The target is a CobW/HypB/UreG nucleotide-binding domain-containing protein from Clostridium.

Target sequence: MRADLEIVCGFIEAGKTAFINALNELTKIKDEDTFIILTEDGHSKIEENSKEYKVIYFNDDISLIASKIKVAICQYKPYKIIIEYNGTYTMEEFYKTYAETLNKYCRLKCVYYIINGRTFLYYFKNLSELFIPYIENSNLILINNCKEITNKEIDEIYHIISSINYSGHILFSDDNSAILNELRKSNLFLNNKYRKIKMNFRKRFN

Starting nanobody, numbered sequentially along the chain: QVQLQESGGGLVQAGGSLRLSCAASGNRSSFRIMGWYRQAPGKEREFVAAIIGNGRTNYADSVKGRFTISRDNAKNTVYLQMNSLKPEDTAVYYCASNLPAYWGQGTQVTVSS

The two are predicted to dock like this:
């Protein structure tokens, strides 16, 4: 049986690590192993639990991530793998790696995109090509750091993102500490509803 | 951690040229997106130019055709060639990485009329 693969994308300081901590808290199942692969230095730390999580810090060329995942799958046979994917690489680079190497060992179930709400409107104006592929291809998009922006700005961000991704879920969080509660309130991670997020990915890439 | 150090600023006559350099050290993955921003007195910091890992570049409208961003990956260094300088280009220029999460200390560029 192939492990489930999920990726959490975003630029540094968007809150990817805080999102992974919140996701793990909501979705953990006792005695099911989850591998977490971190691809960049961050300020937040993954909460380690030796019974439930194994954390691998990856500081090499992203092209080597596939071999790390393959070794981890073969050795430990985890139920789930979560990758913190550096937003400076492209979705195309990831899907090429997945199609060539990983799809025999794991099944890509969900793509999460974490956006820094404080800076999105400014950088989207000048660098939209860095955002659009991630927005289009994500099952859930979380706009973080919204405590520091106005309701008008939140509405503008929502309009932009929803015009690019019609089927994905869009959530807003005040800051890293609010992420868990926002995910809880969304009801996207309750038992049978967790499946709804994952099914959206298949339609966009097949 | 990531360290960014700008150099090459100074005083130049309008119509002149300057080349800014930004030396970067730290985790190489943090340098796939490199850019320049500037802040004039009394104004907000604004985008000038960026270069990304595939070599593509983006420029603010106010500098297109006059400024060129480039990168030497072997030296972990990013350059901003500024030609046809105008007094309104006067600002502190900052190097930044990773859209941006890391900033340099800044280098002053002053364009006299």
């Amino acid at each position: 049986m192939r492990a489930d693969l999920e990726i959490v994308c975003g630029f540094i300081e968007a809150g990817k690590t805080a999102f992974i901590n919140a996701l793990n808290e909501l979705t953990k199942i006792k005695d099911e192993d989850t591998f977490i692969i971190l691809t960049e230095d961050g300020h937040s730390k993954i909460e380690e639990n030796s019974k439930e999580y194994k954390v691998i810090y990856f500081n090499d060329d992203i092209s080597l991530i596939a071999s790390k995942i393959k070794v981890a799958i073969c050795q430990y046979k985890p139920y789930k793998i979560i990758i913190e994917y550096n937003g400076t690489y492209t979705m195309e680079e990831f899907y090429k790696t997945y199609a060539e190497t990983l799809n025999k060992y794991c099944r890509l179930k969900c793509v999460y995109y974490i956006i820094n709400g404080r800076t999105f409107l400014y950088y989207f104006k000048n660098l939209s090509e860095l955002f659009i592929p991630y927005i289009e291809n994500s099952n859930l998009i979380l706009i973080n750091n919204c405590k520091e922006i106005t309701n008008k700005e939140i509405d503008e961000i929502y309009h932009i993102i929803s015009s690019i991704n019609y089927s994905g879920h869009i959530l807003f969080s005040d800051d890293n500490s609010a992420i868990l509660n926002e995910l809880r309130k969304s009801n996207l991670f309750l038992n049978n509803k967790y499946r709804k997020i994952k099914m959206n990915f298949r339609k966009r890439f097949n | 951690q990531v360290q960014l150090q700008e150099s090459g600023g100074g005083l130049v006559q309008a119509g002149g040229s300057l080349r800014l350099s930004c030396a970067a050290s730290g985790n190489r993955s943090s340098f796939r997106i490199m850019g320049w921003y500037r802040q004039a007195p009394g104004k907000e910091r604004e985008f000038v130019a960026a270069i990304i890992g595939n070599g593509r570049t983006n420029y603010a409208d106010s500098v297109k055709g006059r400024f060129t961003i480039s990168r030497d990956n072997a030296k972990n260094t990013v350059y901003l060639q500024m030609n046809s300088l105008k007094p309104e280009d006067t600002a502190v220029y900052y190097c930044a990485s990773n859209l941006p999460a890391y900033w340099g200390q800044g280098t002053q560029v002053t364009v006299s009329s």

All structures and outcomes here were computed with a structural model, so they are plausible but untested.

## Mutant 1

The edit was P to E at position 100, in CDR3. The starting nanobody had no reliable pose, so the proline had no assignable contacts. The predicted effect was positive. E100 lay against target Y123 and hydrogen-bonded to it, something proline's side chain cannot do, which probably helped anchor the loop. This became the working design.

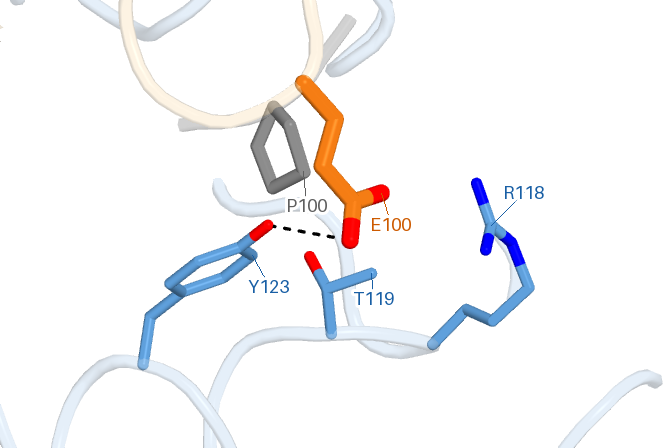
P to E at position 100 with target R118, T119 and Y123, showing the old side chain in gray, the new in orange and the target in blue. Dashes in these pictures mark polar contacts in a single prediction; the text counts only contacts that most of the models share.

## Mutant 2

Next came R to S at position 32, in CDR1. The arginine had rested on target T88 and Y89, hydrogen-bonded to the T88 backbone and formed a salt bridge with E93. The predicted effect was strongly negative, and no dependable pose remained. Serine is probably too short, and lacks the charge, to replace these interactions.

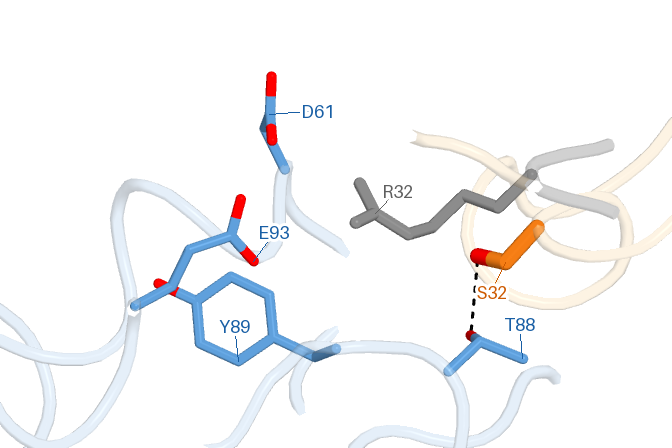
R to S at position 32, with target D61, T88, Y89 and E93.

## Mutant 3

This paired S to I at position 29 with N to G at position 58. S29 had hydrogen-bonded to target N59, while N58, in CDR2, had bonded to the backbone of target N126 and touched L127. Together they had a negative predicted effect, leaving the placement uncertain. Both removed a hydrogen-bonding side chain, so neither could be singled out.

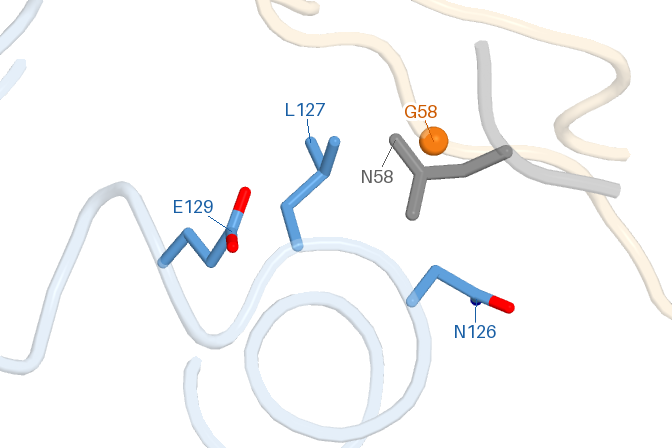
N to G at position 58, with target N126, L127 and E129.

## Mutant 4

The edits were R to S at position 28, I to L at position 33 and I to N at position 52. R28 had no consistent partner, I33 sat against target F11, T88 and L130, and I52 against E129 and L130. The predicted effect was sharply negative, with no credible pose. Disturbing two neighbors of L130 at once may have been costly.

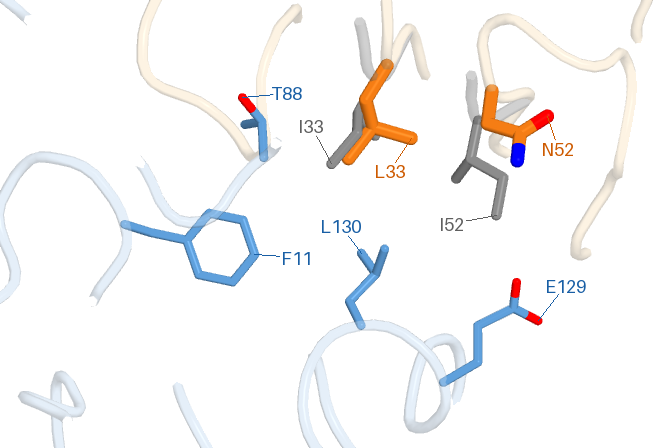
I to L at position 33 and I to N at position 52, overlaid on the earlier pose with target F11, T88, E129 and L130.

## Mutant 5

R to S at position 28, I to L at position 33 and N to G at position 58 returned, joined by N to Q at position 98. N98 had touched target T88; the others had the contacts described above. The predicted effect was positive, and all four were carried forward.

L33 kept isoleucine's partners, S28 stayed free, and G58 only grazed target N126 and L127. Q98 retained T88, reached I12 and hydrogen-bonded to N86. Elsewhere, binder S29 met target Y89, Y102 met I12 and Y37 bonded to Y123, while I52 lost E129. Glutamine's extra reach is a plausible explanation, though no edit was isolated.

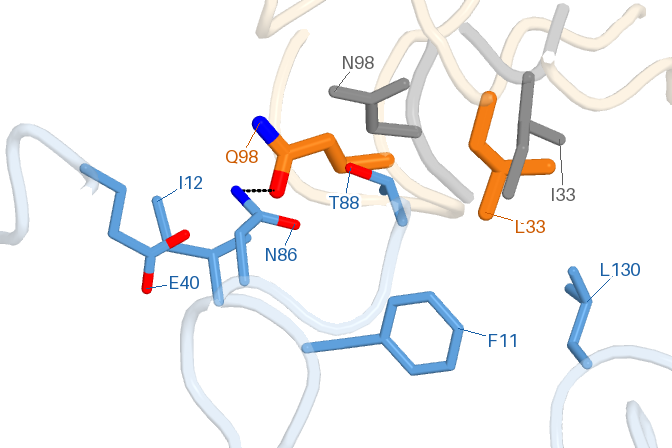
I to L at position 33 and N to Q at position 98, with target F11, I12, E40, N86, T88 and L130.

## Mutant 6

This combined N to D at position 27, R to M at position 32 and Y to G at position 59. N27 had hydrogen-bonded to target N59, R32 held T88, Y89 and E93, and binder Y59 brushed target N126. A large negative effect was predicted, and the pose became unreliable. Methionine has length but cannot form arginine's salt bridge, making it the likeliest cause given mutant 2.

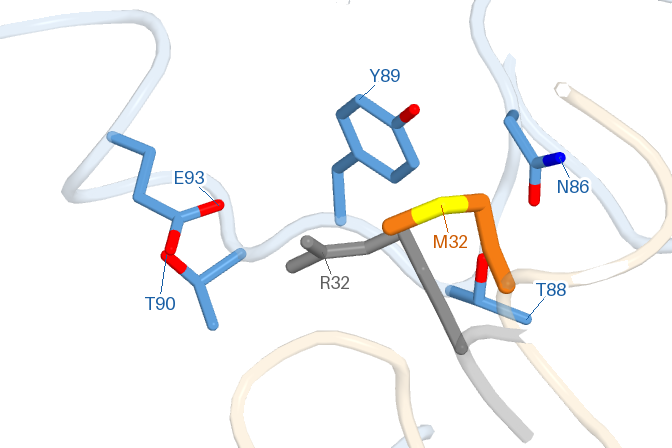
R to M at position 32, with target N86, T88, Y89, T90 and E93.

## Mutant 7

The edits were G to L at position 58, Y to F at position 59 and Y to F at position 102. G58 had skimmed target N126 and L127, Y59 had skimmed N126, and Y102 lay on I12. The predicted effect was heavily negative, without a trustworthy pose. Leucine may have crowded the interface, but these modest contacts do not really explain the result.

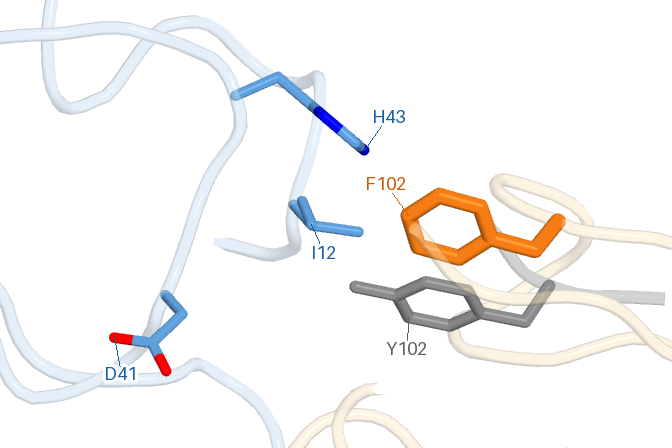
Y to F at position 102, with target I12, D41 and H43.

## Mutant 8

Here S to I at position 29 accompanied I to N at position 52. S29 had touched target Y89, and I52 had touched L130. The predicted effect came out negative. I29 found no stable partner, while N52 contacted T90 and L130. Binder F31 reached target I62 and S63, but N27 lost its hydrogen bond and R32 lost both its hydrogen bond and salt bridge. CDR1 seemed to have shifted at the expense of its polar anchors.

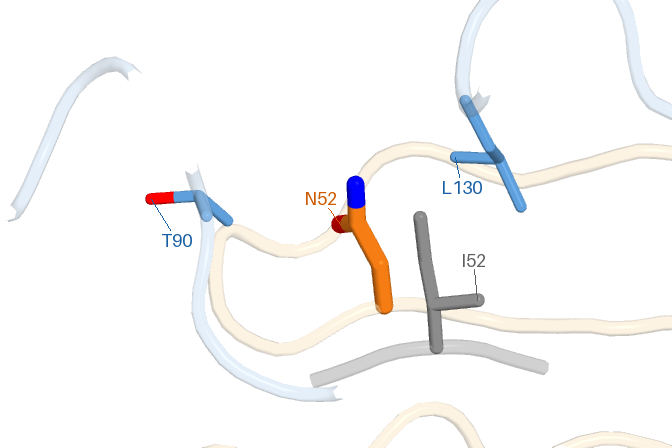
I to N at position 52, with target T90 and L130.

## Mutant 9

I to N at position 52 was then tried alone, replacing the isoleucine that leaned on target L130. Its predicted effect was negative. N52 scarcely reached L130, and binder Q98 lost its bond to target N86. In this setting, asparagine apparently gave up hydrophobic contact without gaining a hydrogen bond.

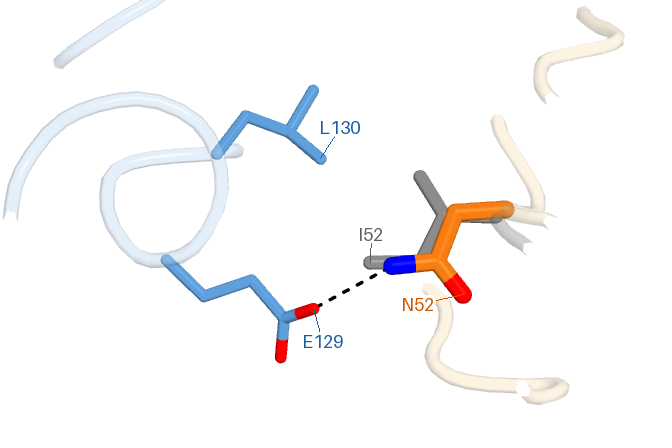
I to N at position 52, with target E129 and L130.

## Mutant 10

The edit was L to D at position 99, where the leucine nestled against target F11 and Y123. The predicted effect was severely negative, and the model could no longer place the nanobody confidently. A carboxylate between aromatic rings would probably shed water with little compensation.

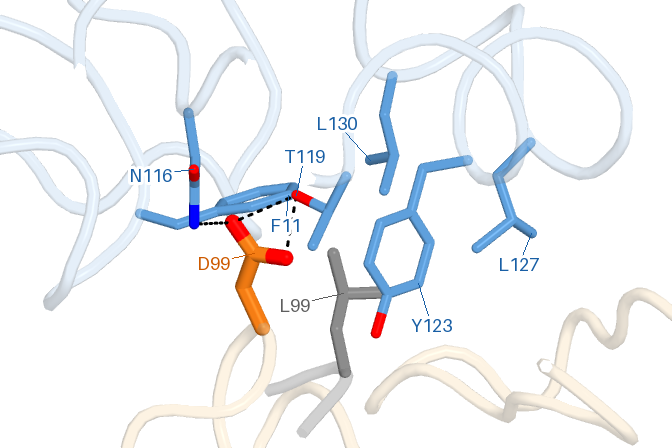
L to D at position 99, with target F11, N116, T119, Y123, L127 and L130.

## Mutant 11

I to N at position 52 now came with R to I at position 56. I52 had contacted target L130, and R56 had lain against E129. The pair had a strongly positive predicted effect and entered the working design.

N52 hydrogen-bonded to the target's T88 backbone while touching L130, and I56 covered both E129 and L130. Binder F47 lost target N126. Only position 56 distinguished this from mutant 9, so I56 made the difference alongside N52, perhaps by taking over the hydrophobic packing and freeing asparagine to bond.

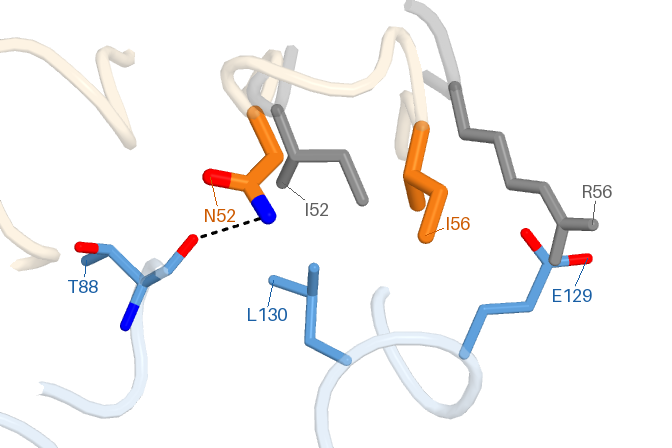
I to N at position 52 and R to I at position 56, with target T88, E129 and L130.

## Mutant 12

This joined S to I at position 29 with F to L at position 31. S29 had rested on target Y89, whereas F31 had no lasting contact. The predicted effect was markedly negative.

I29 was disengaged, and L31 met target I62, S63, Y89 and E93. Binder N54 bonded to target E92 and F47 regained N126, but N27 left N59, and R32 lost its T88 packing and E93 salt bridge. As in mutant 8, which also carried I29, new contacts apparently could not repay a dislodged arginine.

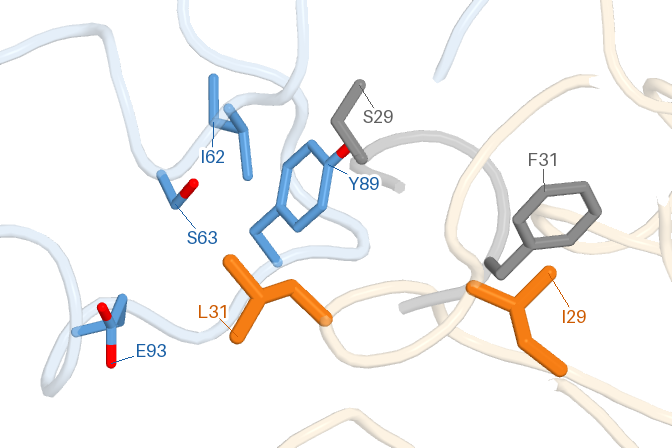
S to I at position 29 and F to L at position 31, with the old binder overlaid on the new pose beside target I62, S63, Y89 and E93.

## Mutant 13

The edits were S to A at position 29, T to S at position 57, L to S at position 99 and E to L at position 100. S29 had touched target Y89, T57 had grazed N126 and L127, L99 sat on F11 and Y123, and E100 bonded to Y123. The predicted effect was strongly negative, with no convincing pose. Altering both CDR3 partners of Y123 was the likely problem, although the edits were not separated.

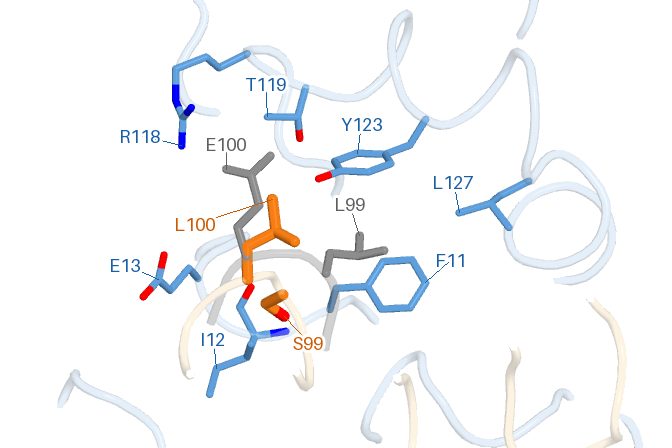
L to S at position 99 and E to L at position 100, overlaid on the earlier pose with target F11, I12, E13, R118, T119, Y123 and L127.

## Mutant 14

This introduced F to L at position 31, M to L at position 34 and I to L at position 56. Only I56 had steadily contacted the target, at E129 and L130. A positive effect was predicted, and all three were kept. L56 held the same partners, and L31 and L34 made no steady target contact. Binder S29 gained target N86, while A101 lost I12. These small changes do not clearly account for the gain.

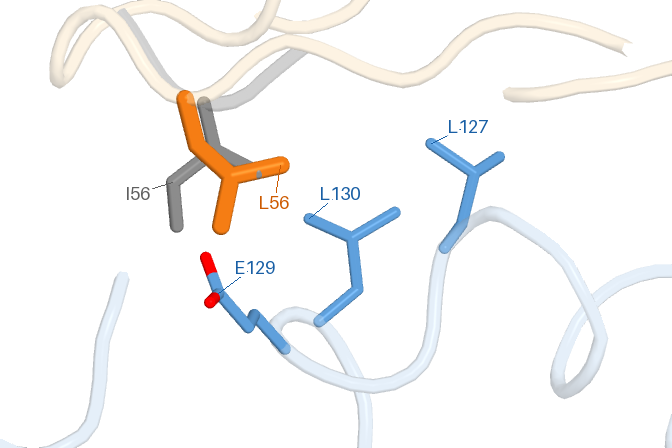
I to L at position 56, with target L127, E129 and L130.

## Mutant 15

The edits were S to R at position 28, N to L at position 52, G to V at position 53 and L to I at position 56. S28 had brushed target N59, D60 and Y89, and G53 had no regular partner. N52 had bonded to the T88 backbone and touched L130, and L56 covered E129 and L130. The predicted effect was negative.

R28 formed salt bridges with target D60 and D61, and V53 stayed free. L52 touched only T88, I56 touched only E129, and binder S29 lost target N86. Losing the backbone bond and both CDR2 contacts with L130 probably outweighed the new charge pairs.

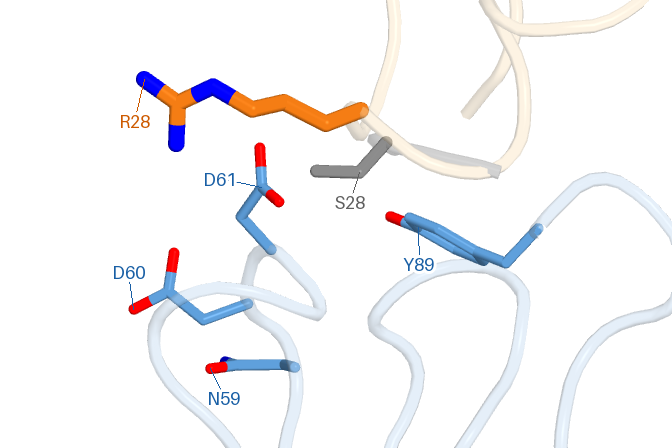
S to R at position 28, with target N59, D60, D61 and Y89.

## What the target wants

Mutant 14 was the best design, predicted to be far better than the start and to have a well-defined interface.

Its sequence: QVQLQESGGGLVQAGGSLRLSCAASGNSSSLRLLGWYRQAPGKEREFVAAINGNGLTGYADSVKGRFTISRDNAKNTVYLQMNSLKPEDTAVYYCASQLEAYWGQGTQVTVSS

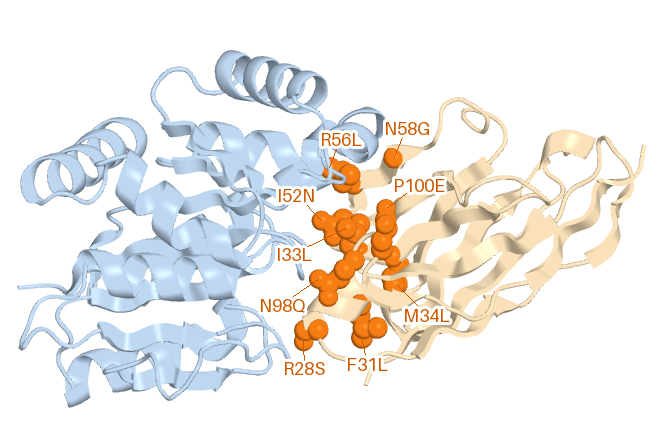
The final complex, with the target pale blue, the binder pale orange and side chains differing from the start as orange spheres.

The predictions favor a hydrophobic core bordered by polar anchors. Binder L33 and L99 covered target F11, with L33 also reaching L130 and L99 reaching Y123. Position 56 suited an aliphatic side chain against L130, and framework F47 lay on target Y122 and L127.

Around that core, the predictions favor arginine at 32 for target E93 and the T88 backbone, and hydrogen-bonding partners for Y123 in E100 and framework Y37. They also favor asparagine at 52, though only in company with an aliphatic residue at 56. Q98 bonded to target N86, but was never tested alone.

They argue against replacing R32, putting a polar or charged residue at 99, or uncovering target L130. Isoleucine at 29 appeared only in poorer mutants, always with other edits. New peripheral contacts, even salt bridges, did not make up for disturbing the central ones.